# Side-chain substitutions in a minibinder for a BadM/Rrf2 regulator

The target is a bacterial transcriptional regulator of the BadM/Rrf2 family.

Target sequence: MVITRATEYAIRAILYMAKFPPGEIILKKDICRTQGVTPAFLTKIFQPLVRAGIVGSQRGVGGGFYLNRPPQQISLYDIYREEEDPLLINTCLGDKGCCERDDFCPVHQAWQQVRRGMIETLKQYDFARLAQEEQSNLNRLMAGLAGQPAAARHSCPVDVSQGS

Starting minibinder: MLYSKAEIRKIHEKLFISPKFVDDFIELFGEVVDKLMAGEPLTRRQRIFYKLIRYEIPEELRQ

Computed backbone of the complex, before any changes:
Amino acid sequence: MVITRATEYAIRAILYMAKFPPGEIILKKDICRTQGVTPAFLTKIFQPLVRAGIVGSQRGVGGGFYLNRPPQQISLYDIYREEEDPLLINTCLGDKGCCERDDFCPVHQAWQQVRRGMIETLKQYDFARLAQEEQSNLNRLMAGLAGQPAAARHSCPVDVSQGS
Amino acid sequence: MLYSKAEIRKIHEKLFISPKFVDDFIELFGEVVDKLMAGEPLTRRQRIFYKLIRYEIPEELRQ
């Protein structure tokens, strides 16, 4: 599965907003700066989220966006559902009659189980958990960078050594 | 030089809730910006940190 750029940046923007007090208005320019996106692009990707009541907007000077639900009540699936076409896994899970083998295909049930599992997983990740995990990860990164000597660490392909 | 400690602290506050590593953040931020302005290559430690802050610095300094 490859989510669109719109979904990716919507998730990143919501994650950024989740670290602030609920309902706090965050300037469009600040979100755009931190995420490396244009104001036009941000407005475009937030439109479905505003319609769904996940994000609120305030116009005018000092305006911007705010989370219209507590981050504990916004999941990755909530963003995915508003930004993406329905999750199909395979075309046979589309509208009735999409596959000529629907009435007897044993693989159709397998794809339904895969889709159900993916949706369930996306629902398990709310933005309060994600924001807390991000803060924990950032603190570990800084701990490693602050205490890590410029030692001869070769052969490791990762950018950050956890637990160093 | 390009950034005051107060400006870097505000950038830290955008990324971090805890102030635990703010002094280390300020030091690394200054080191990375100084090298970017001088056109010097970043160390591995500095490259990791740069990925965290790249959108907070002017576009002409980004790699």

All structures and binding outcomes here are predicted by computation, not measured.

## 1. S18K/I48Y/L52M

With S18K/I48Y/L52M, the design is expected to be a weaker binder than the start. Originally, binder I48 and L52 in helix 3 lie against target leucines L138, L141 and L145, while loop residue S18 grazes the target. The variant cannot be placed reliably, so the cause is unclear.

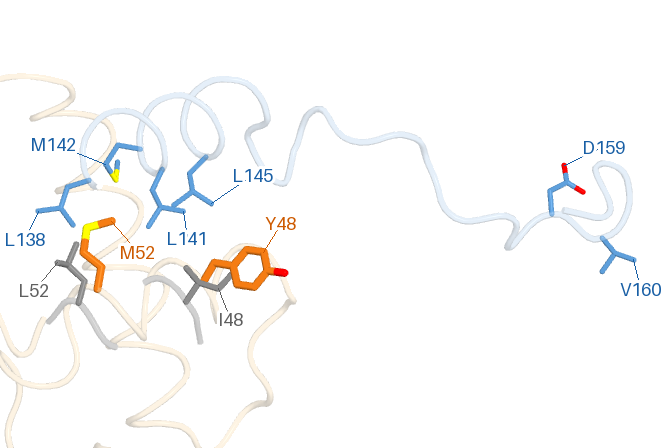
L52M and I48Y, with old side chains in gray and new ones in orange, beside target L138, L141, M142 and L145 in blue. Here and below, any dashes link polar atoms that lie close in one sampled model; a bond that most other predictions lack is treated as absent in the text.

## 2. F25M

F25M, in helix 2, is predicted to be neutral. The phenylalanine rests against target M142, which the methionine hardly reaches. The binder repositions, losing backbone hydrogen bonds to target K19 and Q135 while its F16 meets target Y16, K19 and F20. These changes may offset each other.

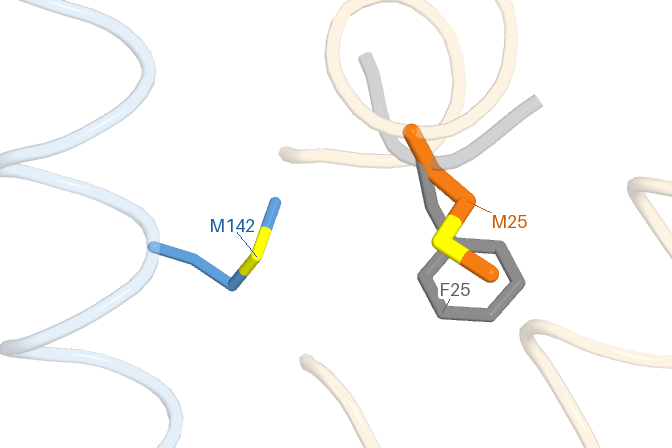
F25M beside target M142.

## 3. I17M/I48V/E56A

I17M/I48V/E56A leaves predicted binding essentially unchanged. In the binder's loop, M17 keeps the backbone hydrogen bond to target Q135 and also reaches A131. Binder V48 still meets target L141 and L145, but A56 gives up the salt bridge to target R33. That bridge seems dispensable here, although a shift in the binder's placement may compensate.

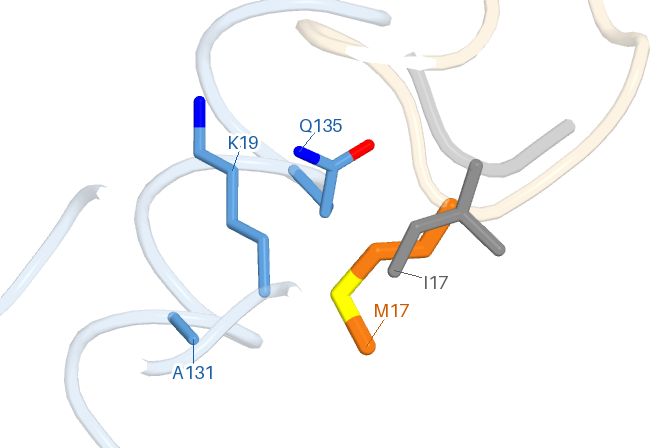
I17M with target K19, A131 and Q135.

## 4. R44Q

The single substitution R44Q is predicted to be neutral. This helix 3 arginine only brushes target C156 and P157, and glutamine finds no lasting partner, suggesting that the position contributes little.

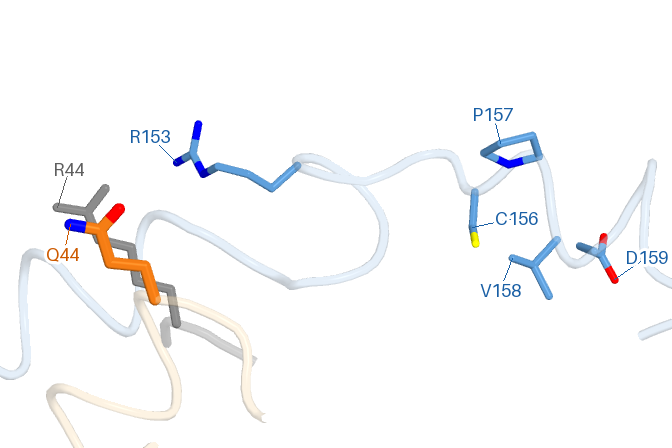
R44Q near target C156 and P157.

## 5. F16Y/I17Y/F49W

For F16Y/I17Y/F49W, predicted binding is reduced, and the start remains the best design so far. Binder F16 and F49 originally cover target L138, M142 and L145, with binder I17 against target Q135. Larger aromatics might crowd these sites, but the modelled complex is too uncertain to tell.

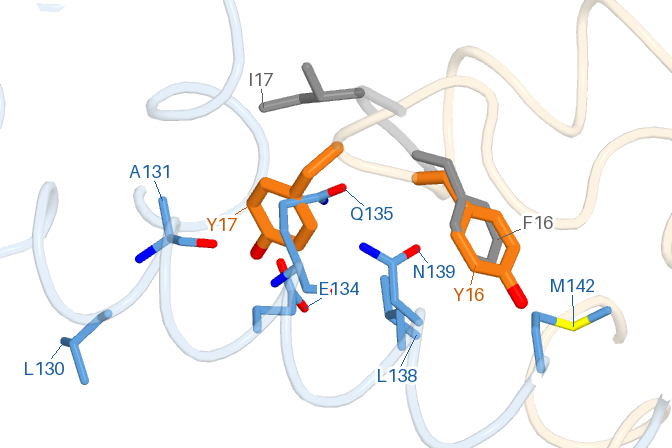
F16Y and I17Y, overlaid on the earlier design's pose, near target Q135, L138 and M142.

## 6. Y55N

Y55N is predicted to be beneficial, making this the best design so far. In helix 3, the tyrosine lies across target T34, Q35 and G36, whereas asparagine hydrogen bonds to the backbone of T34. Binder I17 also gains contact with target K19. Helix ends often expose backbone groups, so a short amide may suit this spot better than a ring.

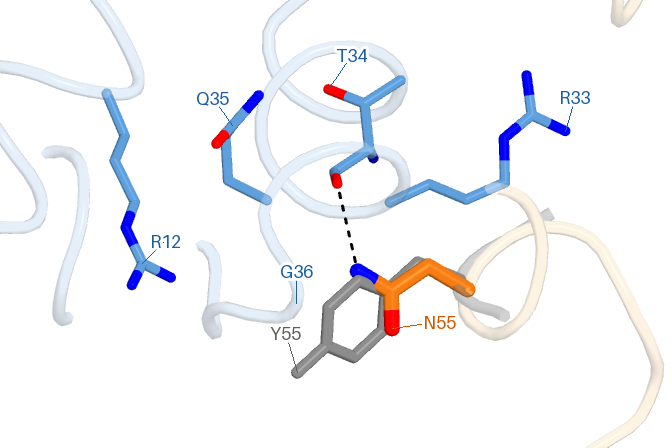
Y55N beside target T34, Q35 and G36.

## 7. I17V/F21Y/R45V

Adding I17V/F21Y/R45V to the Y55N design is expected to give a weaker binder. The shorter V17 loses contact with target K19, and V45 in helix 3 still touches target L145 but cannot replace arginine's hydrogen bond to its backbone. Loop residue Y21 keeps phenylalanine's partners, so the valines seem the likelier cause.

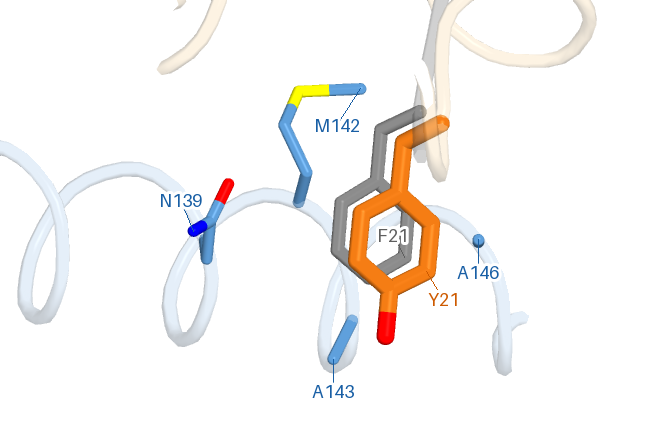
F21Y with target N139, M142, A143 and A146.

## 8. F16Y/F49V/E56D

F16Y/F49V/E56D is predicted to be strongly deleterious. With no dependable model of the complex, explanations are tentative. The substitutions add a hydroxyl near hydrophobic target L138, shrink the side chain covering target M142 and L145, and shorten the acid paired with target R33.

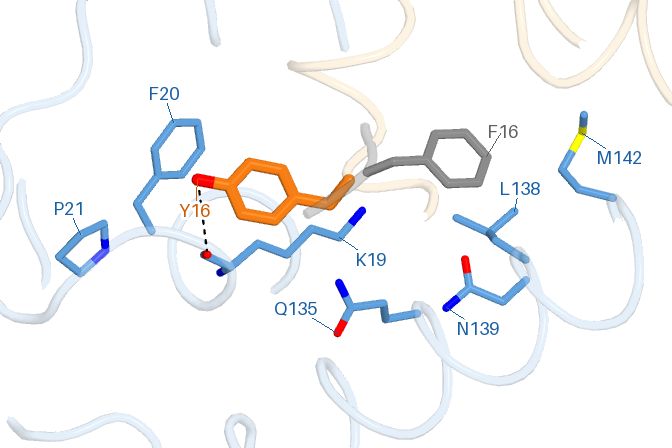
F16Y among target K19, F20, L138 and M142.

## 9. M1P/K14R/F21Y

With M1P/K14R/F21Y, predicted binding is improved, and all three join Y55N in the best design so far. In helix 1, R14 makes a backbone hydrogen bond to target Y16 in place of K19, and lies against target R33. Despite their like charges, arginines can stack their flat ends. Binder F16 moves from target L138 to Y16, K19 and F20, while binder E13 and L15 lose backbone hydrogen bonds.

Binder position 1 remains away from the interface and Y21 keeps the same partners. That points toward R14, although its effect is not isolated.

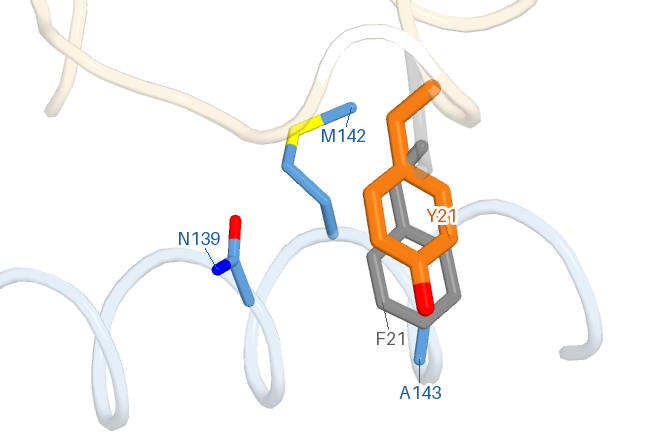
F21Y beside target N139, M142 and A143.

## 10. F16W/R44F/N55S

The F16W/R44F/N55S design is expected to be a much weaker binder. The binder settles differently, with W16 leaving target Y16 and F20 for A131 and Q135 and hydrogen bonding to the backbone of target K19. Binder S55 touches target T34 without asparagine's hydrogen bond, and F44 finds no partner. Tryptophan's bulk, serine's short reach or both could be responsible.

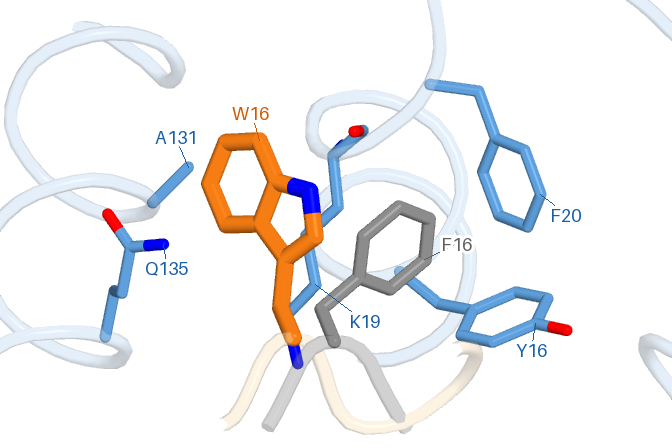
F16W with target Y16, K19, F20, A131 and Q135.

## 11. F16V/R45H/I48L

F16V/R45H/I48L is predicted to be beneficial, and all three are carried forward in the best design so far. Binder V16 retains contact with target K19 and F20, along with the backbone hydrogen bond to Q135. Binder H45 trades arginine's hydrogen bond for contact with target L145 and Q148, while L48 only skims target L141.

Helix 1 engages more fully, with R14 reaching target D30 and T34 and binder L15 also meeting T34, although the loop loses contacts with target N139 and M142. A smaller residue at position 16 may let the helix settle closer, but the credit belongs to the set.

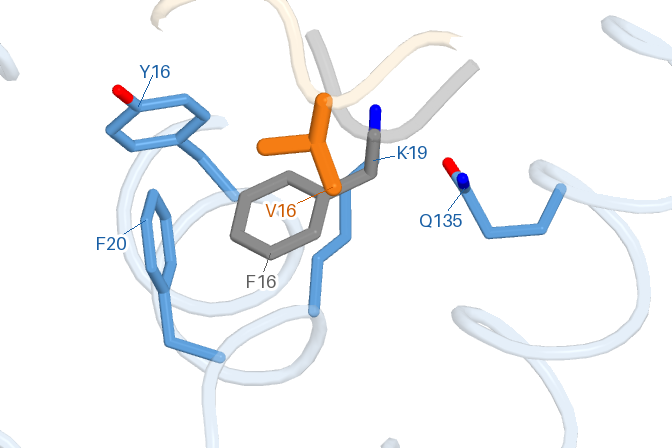
F16V beside target Y16, K19, F20 and Q135.

## 12. V16Q/L48Y/E56Y

After V16Q/L48Y/E56Y, predicted binding is sharply reduced. Binder Q16 hydrogen bonds to the backbone of target K19 but leaves F20, and binder Y48 sits more firmly against target L141. Binder Y56 touches target R33 without a salt bridge, while binder R14 loses its packing against target D30, R33 and T34. Since design 3 tolerates losing the bridge, the changes around binder positions 14 and 16 may matter more.

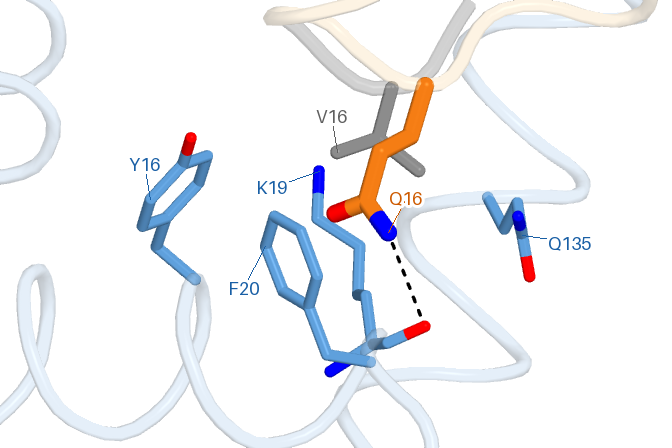
V16Q with target Y16, K19, F20 and Q135.

## 13. I11F/Y21F/F25Y

I11F/Y21F/F25Y is expected to produce a far weaker binder. In helix 1, F11 presses against target R33, which isoleucine only grazes, while binder R14 and L15 lose their packing against target R33 and T34, respectively. Binder F21 adds contact with target N139, and Y25 stays on target M142. Competition for R33 or a hydroxyl on the hydrophobic face might outweigh the added contacts.

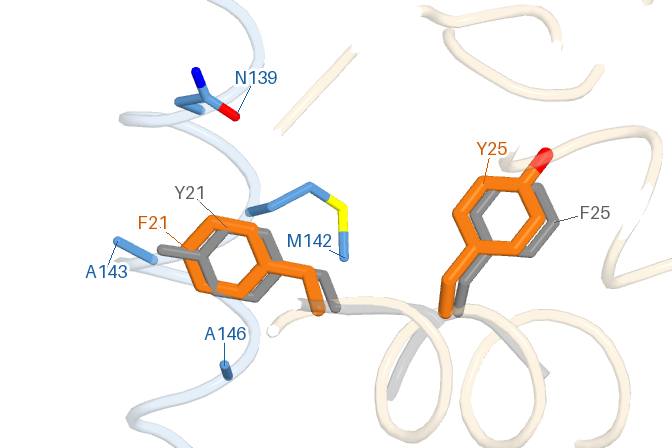
Y21F and F25Y near target N139, M142, A143 and A146.

## 14. V16D/F25I/L28F

The combination V16D/F25I/L28F is predicted to be highly deleterious. It puts a charge where valine meets target F20 and reshapes the helix 2 residues covering target M142 and L145. Either could hurt, but no trustworthy bound arrangement emerges to distinguish them.

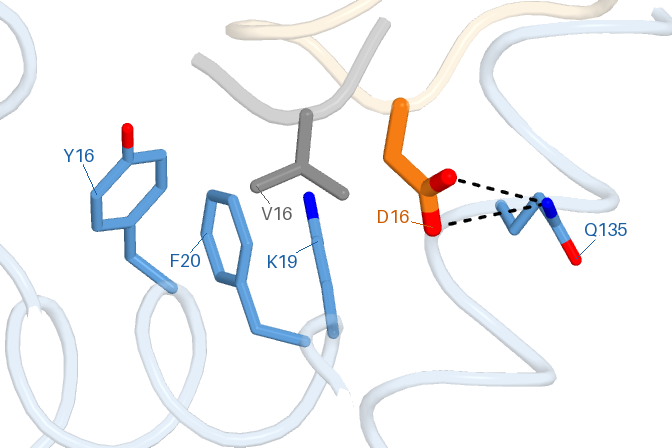
V16D beside target Y16, K19, F20 and Q135.

## 15. L52I

With L52I alone, predicted binding is greatly reduced, and the binder's placement becomes uncertain. The leucine makes only glancing contact with target L138 and M142, so contacts do not explain the size of the effect. Isoleucine branches closer to the backbone and may disturb helix 3 or its fit within the binder.

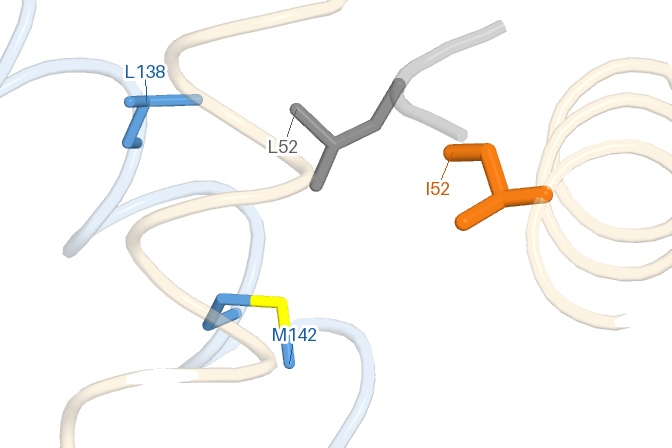
L52I, superimposed on the earlier design's pose, near target L138 and M142.

## 16. V16E/S18N/D24W

V16E/S18N/D24W is expected to make a much weaker binder. Beforehand, binder V16 meets target K19 and F20, S18 brushes target N139, and D24 sits against target A146. Burying glutamate's charge or accommodating tryptophan could be costly, though the variant yields no reliable complex to confirm either.

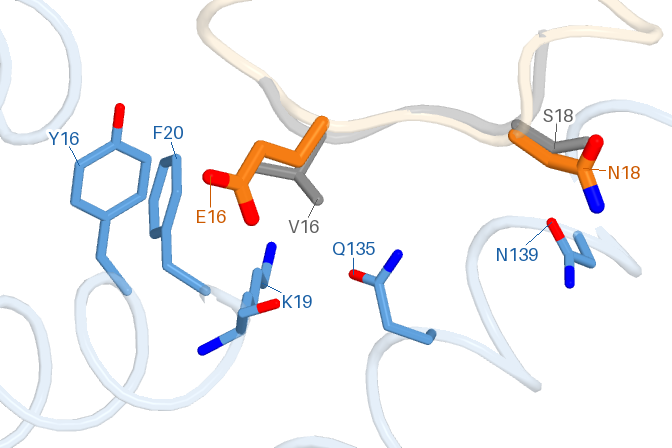
V16E and S18N, overlaid on the earlier design's pose, with target K19, F20, Q135 and N139.

## The best design overall

Design 11 ranks highest and is expected to be a much stronger binder than the start. It carries M1P/K14R/F16V/F21Y/R45H/I48L/Y55N, and its interface is predicted with confidence.

Final sequence: PLYSKAEIRKIHERLVISPKYVDDFIELFGEVVDKLMAGEPLTRHQRLFYKLIRNEIPEELRQ

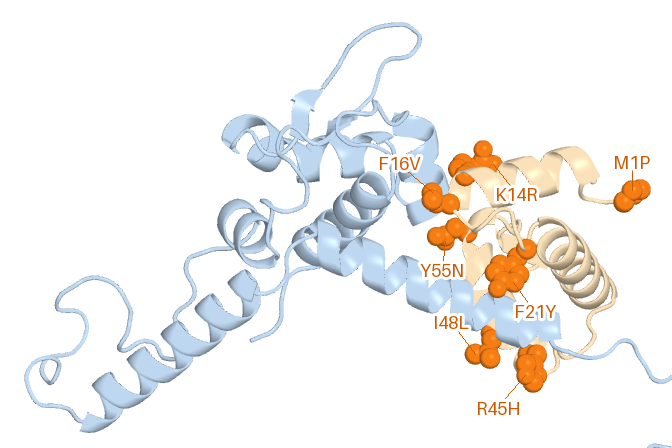
The final complex, with the target in pale blue, the binder in pale orange and side chains that differ from the start as orange spheres.

## What this target wants from a binder

The predictions favor a largely hydrophobic face against the target helix bearing M142, A143, L145 and A146. The binder supplies aromatic Y21, F25 and F49 and aliphatic L28, flanked by D24 and H45. Methionine is tolerated at binder position 25 in the starting design. Leucine is worth keeping at 52, where even isoleucine carries a large predicted penalty.

Around target R33 and T34, the predictions favor more polar partners. Asparagine at binder position 55, bonding to the target backbone, is the only individually isolated gain. Binder R14, L15 and E56 complete this patch, though the salt bridge is not always needed. Beside target K19 and F20, the preferred residue at binder position 16 appears to be nonpolar and no larger than phenylalanine, with valine in the best design.

The predictions disfavor designs with tyrosine, tryptophan, glutamine or an acid at binder position 16, tyrosine at 48, or valine or tryptophan at 49. Each appears only alongside other substitutions, so these warnings are less certain than the one against L52I.